Side-chain changes in a minibinder against a Streptomyces hemopexin repeat protein

The surface covered by the binder was mostly strands and loops, with an alanine-rich patch beside a group of aromatic side chains. It belonged to a hemopexin repeat-containing protein from Streptomyces, possibly a single domain of it. All structures and effects described here were computed, not measured.

Target sequence: MRGTVFTSSLDAACAVPGSNTDVYLFKGDQYVRYNTKNEGSGGVRKIADEWPRLASTEFASSLDAGCAVPGSSRDVYLFKGERYVRYTV

Starting binder, 93 residues: QSKIKGLSKFSPEEFIKILNEQERLIRKLPSSLNVKAIKRYIKRIFKTFKRIYKSILSSDSDSDDDEEKLRRILFEAFKSFHKLYNEILSKIL

Predicted structure:
Amino acid sequence: MRGTVFTSSLDAACAVPGSNTDVYLFKGDQYVRYNTKNEGSGGVRKIADEWPRLASTEFASSLDAGCAVPGSSRDVYLFKGERYVRYTV
Amino acid sequence: QSKIKGLSKFSPEEFIKILNEQERLIRKLPSSLNVKAIKRYIKRIFKTFKRIYKSILSSDSDSDDDEEKLRRILFEAFKSFHKLYNEILSKIL
């Protein structure tokens, strides 16, 4: 059942830091890493499982937006409501 | 560790930089997608916000209120772009 959760509207998307080809795609409490050149994706994973410093926070689900931190090879900004976090992946 | 912050702490200068990063995400999309209109739209938004931001920096009255208004406008533009980018991605997924 390829991309069922991610074939409708996404919550957020951002470049994978340090990657020229990959993006993170977020929906609900889940995300995938998607390769924009070969259009392949990794398995669907839970944000709380793979982003442990977000697990107890509001950022573990239903993100509003995201982006790679400019000038960083490791960090992203994630946005929800009137708040944001800088997270090292 | 990650620290959660209010949007009031996100500088307008940094916000302009993330708009540039969002434009770069558009360029990573497959060439089969027609993204000219969205690229043009984003450039126009970015140009408008830089002009407003420079105007606010030149003003010495009510600058805190004006900076907060600019930050809010930039964030709403970022969210609008993000929705457009997500719609395009959903069509290729």

The binder's N-terminal loop ran along target E82 to V85, its first helix lay against target P70 and Y77, and its third helix crossed target A12, A13 and A65. Each design was made from the best so far, the incumbent, and compared with it. Changes always refer to the binder.

1. The binder with I92V was predicted to match the incumbent. At the end of the third helix, isoleucine and the smaller valine both only grazed target Y34, so there was apparently little to lose. The starting design stayed.

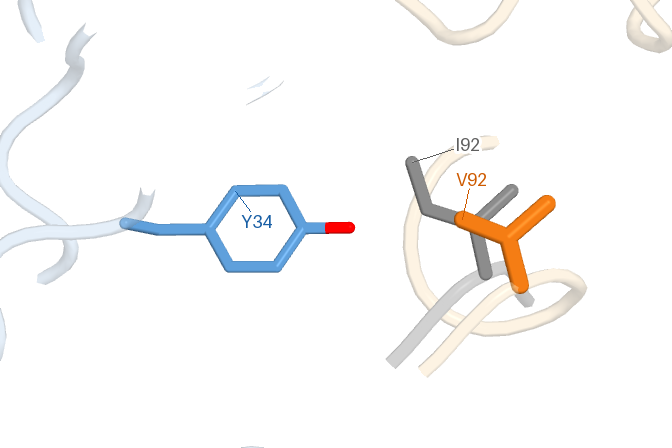
I92V beside target Y34, with the old side chain gray, the new one orange and target residues blue. Dashes in these pictures mark polar contacts in a single prediction; only those that persist from model to model count as bonds in the text.

2. F10E with R72Y gave a comparable predicted binder, and neither was kept. Loop residue F10 had packed against target Y77, F79 and Y84, whereas glutamate just brushed Y77. In the third helix, R72Y removed a salt bridge to target E82. The pose shifted, and new contacts from binder E21, L25 and P30 may have offset the losses.

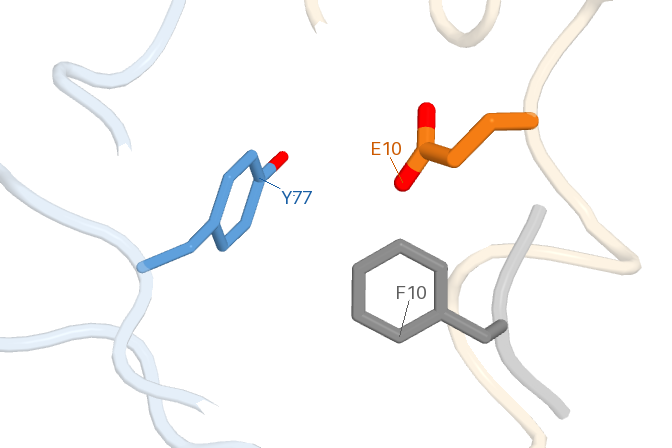
F10E near target Y77, with the old binder laid onto the new pose.

3. With N86I present, the binder's modelled hold tightened. In the third helix, asparagine had packed against target L10 and A12; isoleucine also reached D11 and A13. A branched hydrocarbon probably suited this largely nonpolar patch better than an amide did. This design became the incumbent.

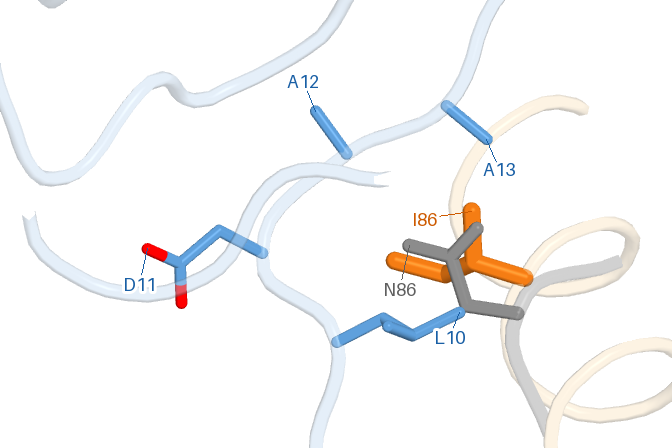
N86I among target L10, D11, A12 and A13.

4. K9R with F78L probably left the binder holding less tightly, and the pair was dropped. Loop position 9 hardly met target Y84 either way. In the third helix, F78 had spanned target A65, C67 and F79, and leucine lost C67. The missing ring was a plausible cause, though it was not tested alone.

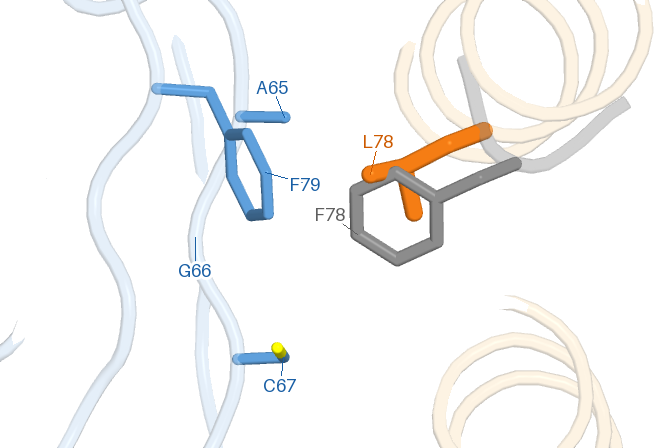
F78L against target A65, G66, C67 and F79.

5. The L7I and H82N variant improved predicted binding and became the incumbent. Loop residue I7 kept leucine's contacts, including a backbone hydrogen bond to target E82, and added target R83. In the third helix, N82 packed less widely than histidine but retained hydrogen bonds to the backbone of target A13 and G66. The smaller amide may have let the helix settle, as binder K83 and Y85 gained contacts with target D11 and V23, respectively. This comparison could not divide the credit.

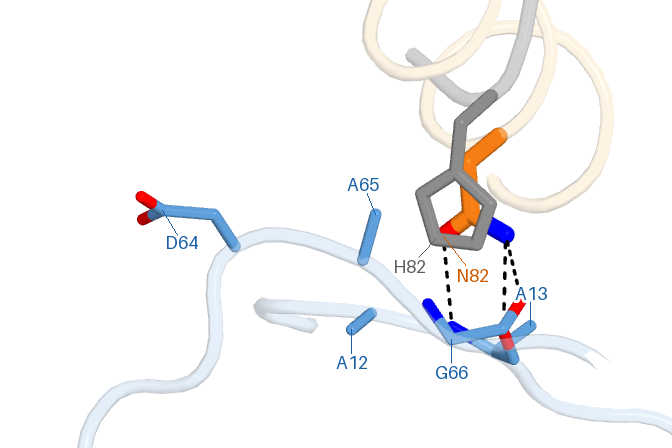
H82N beside target A12, A13, D64, A65 and G66.

6. For Q1S, S2N and I4P together, predicted binding went up, and all three were carried forward. At the tip of the N-terminal loop, S1 skimmed target R86, and N2 preserved a hydrogen bond to that residue's backbone. P4 held target F59 and R83 but gave up T57 and V85. Proline may have stiffened the loop usefully; the contacts alone did not explain the gain.

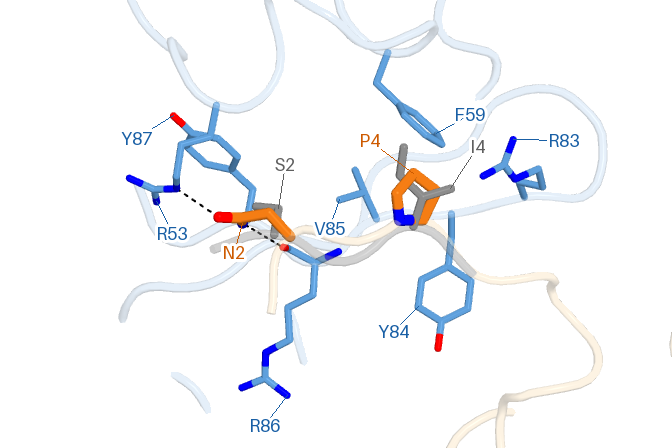
I4P and S2N near target F59, R83, V85 and R86.

7. The binder with K9H, F78L and K79I was predicted to underperform the incumbent. Position 9 remained marginal, and I79, in the third helix, packed against target D64. L78 kept only target F79, losing A65 and C67. That again suggested leucine covered this spot poorly, although nonpolar isoleucine beside an aspartate could also have contributed.

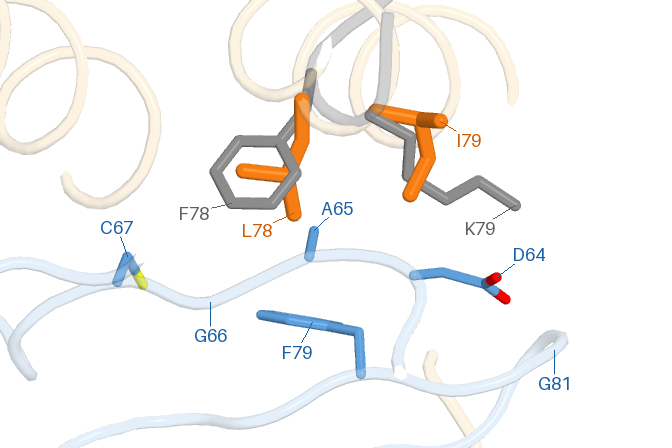
F78L and K79I near target D64, A65, C67 and F79.

8. K5Q with F10M made a comparable binder in the prediction and was not adopted. Q5 kept the loop's backbone hydrogen bond to target Y84 and added another bond to that residue. Flexible, nonpolar M10 still covered target Y77 and Y84, but not F79. The salt bridge from binder R72 also disappeared, again without a net cost.

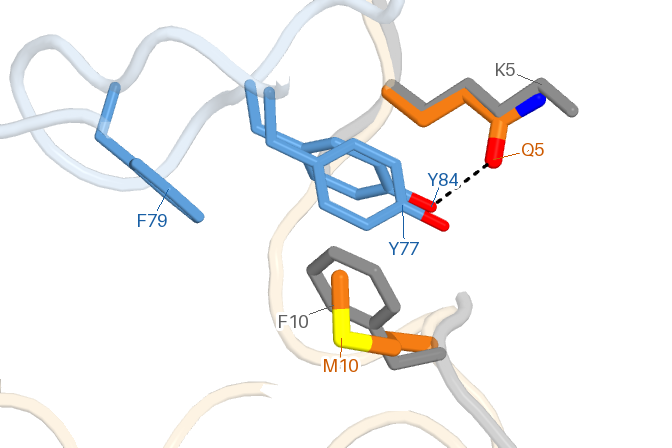
K5Q and F10M against target Y77, F79 and Y84.

9. Once L93V was introduced, the computed hold loosened. The binder's terminal leucine had packed against target M1, L25 and Y34, while valine reached only Y34. One carbon shorter, it seemed unable to span this hydrophobic patch, and leucine stayed.

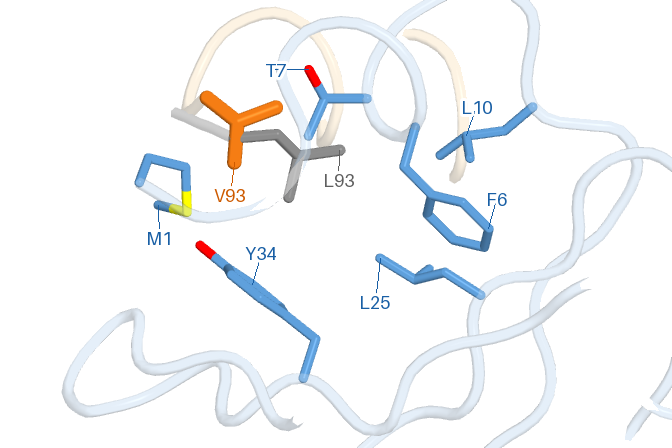
L93V near target M1, L25 and Y34.

10. I7K with K79M probably left the binder gripping far less tightly. M79 gained packing against target D64 and A65, but K7 lost both the packing on target F79 and the backbone bond to E82. Binder K5 also lost its backbone bond to target Y84. A charge in place of a hydrophobic anchor may have unseated the loop. Both changes were discarded.

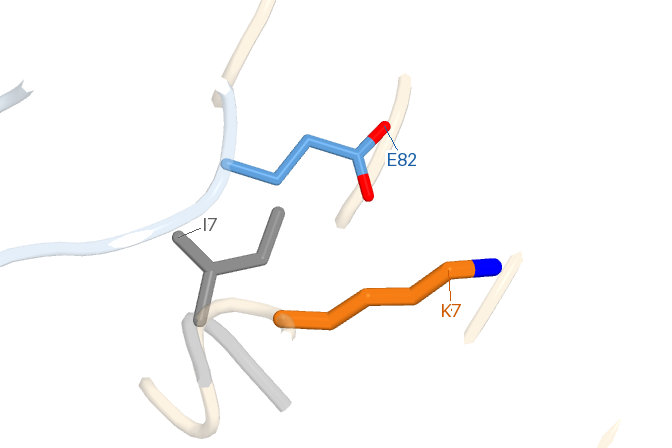
I7K near target E82, with the old binder laid onto the new pose.

11. Combining F10L, E14F and I86N reduced predicted binding, so the incumbent stood. L10 retained only target Y84. In the first helix, F14 replaced a hydrogen bond to target Y77 with packing. N86 traded nonpolar contacts for hydrogen bonds to the backbone of target D11 and D64. Since this reversed the gain of design 3, it was a likely contributor.

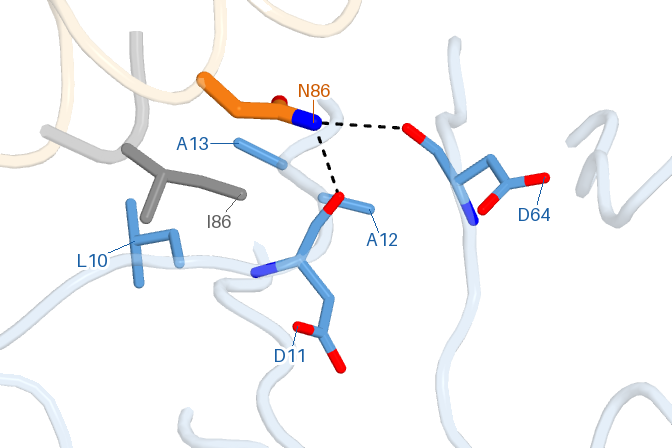
I86N near target L10, D11, A12, A13 and D64, with the old binder laid onto the new pose.

12. With K5F, I7Q and K9Y, predicted binding went down, and none was kept. F5 left target Y84 for T57, while Q7 left target F79 and E82 and took over the backbone bond to Y84. Y9 also bonded to Y84 through its backbone. The loop appeared to have slid along the target strand, and binder P4 lost target F59.

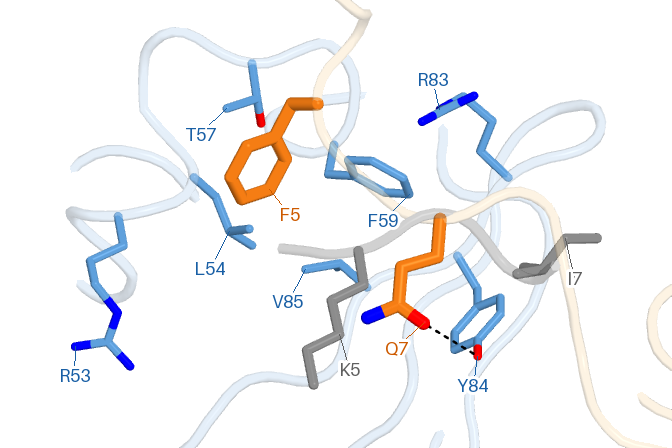
K5F and I7Q near target T57, F59 and Y84, with the old binder laid onto the new pose.

13. The binder with N82H was expected to bind less well than the incumbent. Histidine bonded to the same target residues, A13 and G66, and packed more widely. Farther along the helix, however, binder Y85 lost target V23, and binder L89 lost target L25 and Y34. The bulkier ring may have propped the helix away. This isolated reversal supported keeping asparagine from design 5.

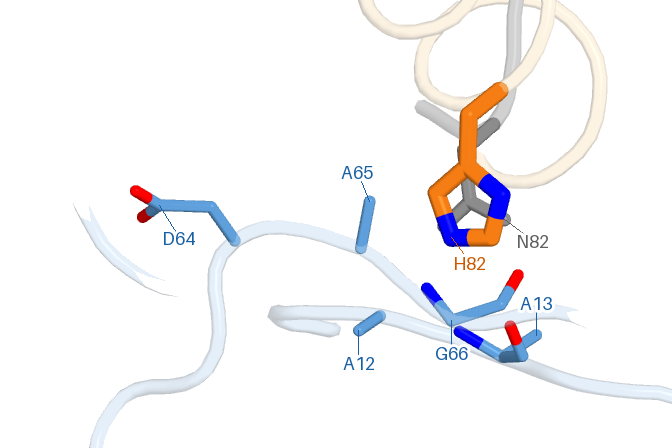
N82H beside target A12, A13, D64, A65 and G66.

14. K3M, G6I and F10Y together gave a far weaker predicted binder and were dropped. M3 only brushed target R53, and Y10 kept target Y84 but lost Y77 and F79. I6 occupied target F59 and R83, while binder P4 lost F59 and binder K5 lost Y84. Putting bulk where glycine had been may have displaced the loop, though no change was isolated.

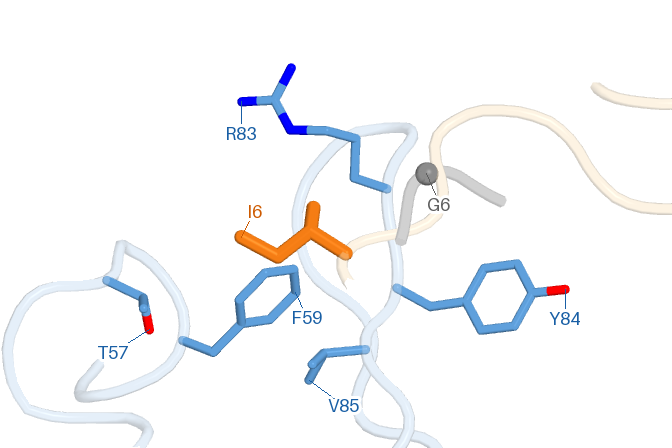
G6I near target F59, R83 and Y84, with the old binder laid onto the new pose.

15. With S1Y in place, the modelled hold slackened. Serine had scarcely met target R86, whereas tyrosine packed against target R53, V85 and Y87. The added contacts did not explain the decline, and serine stayed.

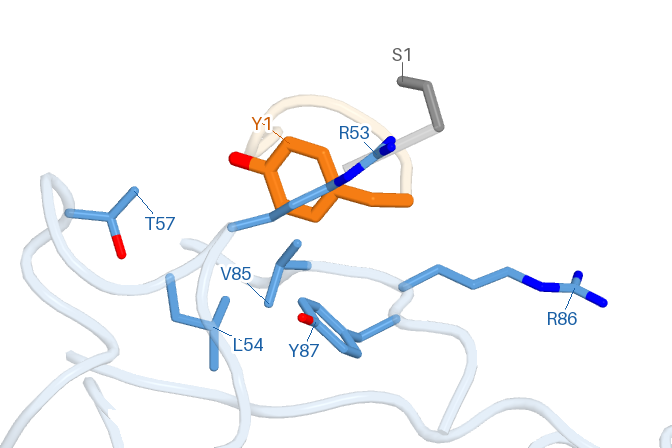
S1Y near target R53, V85, R86 and Y87.

16. L25I with F78Y probably left the binder less firmly attached, and neither was retained. In the first helix, I25 nearly lost touch with target A15. Y78 gained a hydrogen bond to the backbone of target G66 but lost C67 and F79. Binder Y85 and L89 also lost packing, so accommodating the hydroxyl may have shifted the third helix.

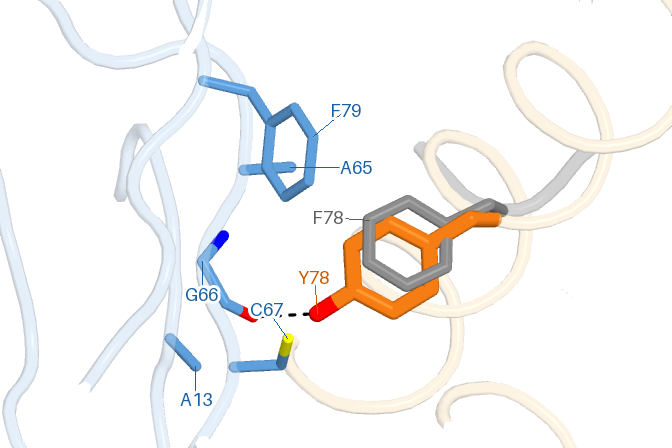
F78Y near target A65, G66, C67 and F79.

17. The L93R variant reduced predicted binding and was set aside. Arginine abandoned target M1, L25 and Y34, leaving only a hydrogen bond from its backbone to target R2. As with valine, the loss of hydrophobic coverage was the likely cause.

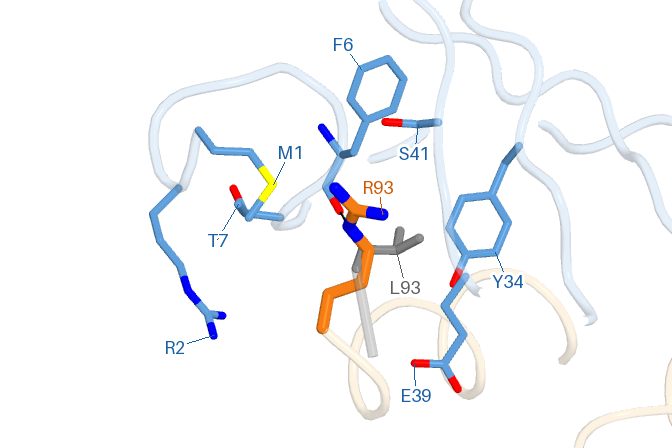
L93R near target M1, R2 and Y34.

The best overall was design 6, carrying Q1S, S2N, I4P, L7I, H82N and N86I. It was predicted to bind far better than the start, with a confidently modelled interface.

Final binder: SNKPKGISKFSPEEFIKILNEQERLIRKLPSSLNVKAIKRYIKRIFKTFKRIYKSILSSDSDSDDDEEKLRRILFEAFKSFNKLYIEILSKIL

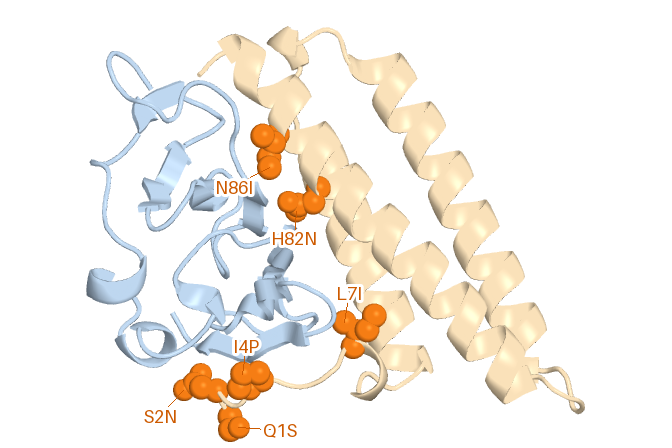
The whole final complex, with the target pale blue, the binder pale orange and side chains that differ from the start as orange spheres.

For this target, the predictions favored a closely seated third helix. The clearest evidence, from single changes, supported isoleucine at binder 86 over target L10, A12 and A13, a compact amide at 82 bonding to the backbone of target A13 and G66, and leucine at 93 spanning target M1, L25 and Y34. Combined changes suggested keeping phenylalanine at 78 against target A65, C67 and F79.

They also favored an N-terminal loop with backbone bonds from binder 5 and 7 to target Y84 and E82, respectively, a hydrophobic residue at 7, and probably glycine at 6 and proline at 4. Binder 92 tolerated valine, and some substitutions at 10 and 72 were tolerated in combination. The choices to avoid were histidine at 82, a shorter or charged residue at 93, tyrosine at 1 and, less certainly, polar residues at 7. Extra local contacts did not reliably improve predicted binding, especially when packing elsewhere was lost.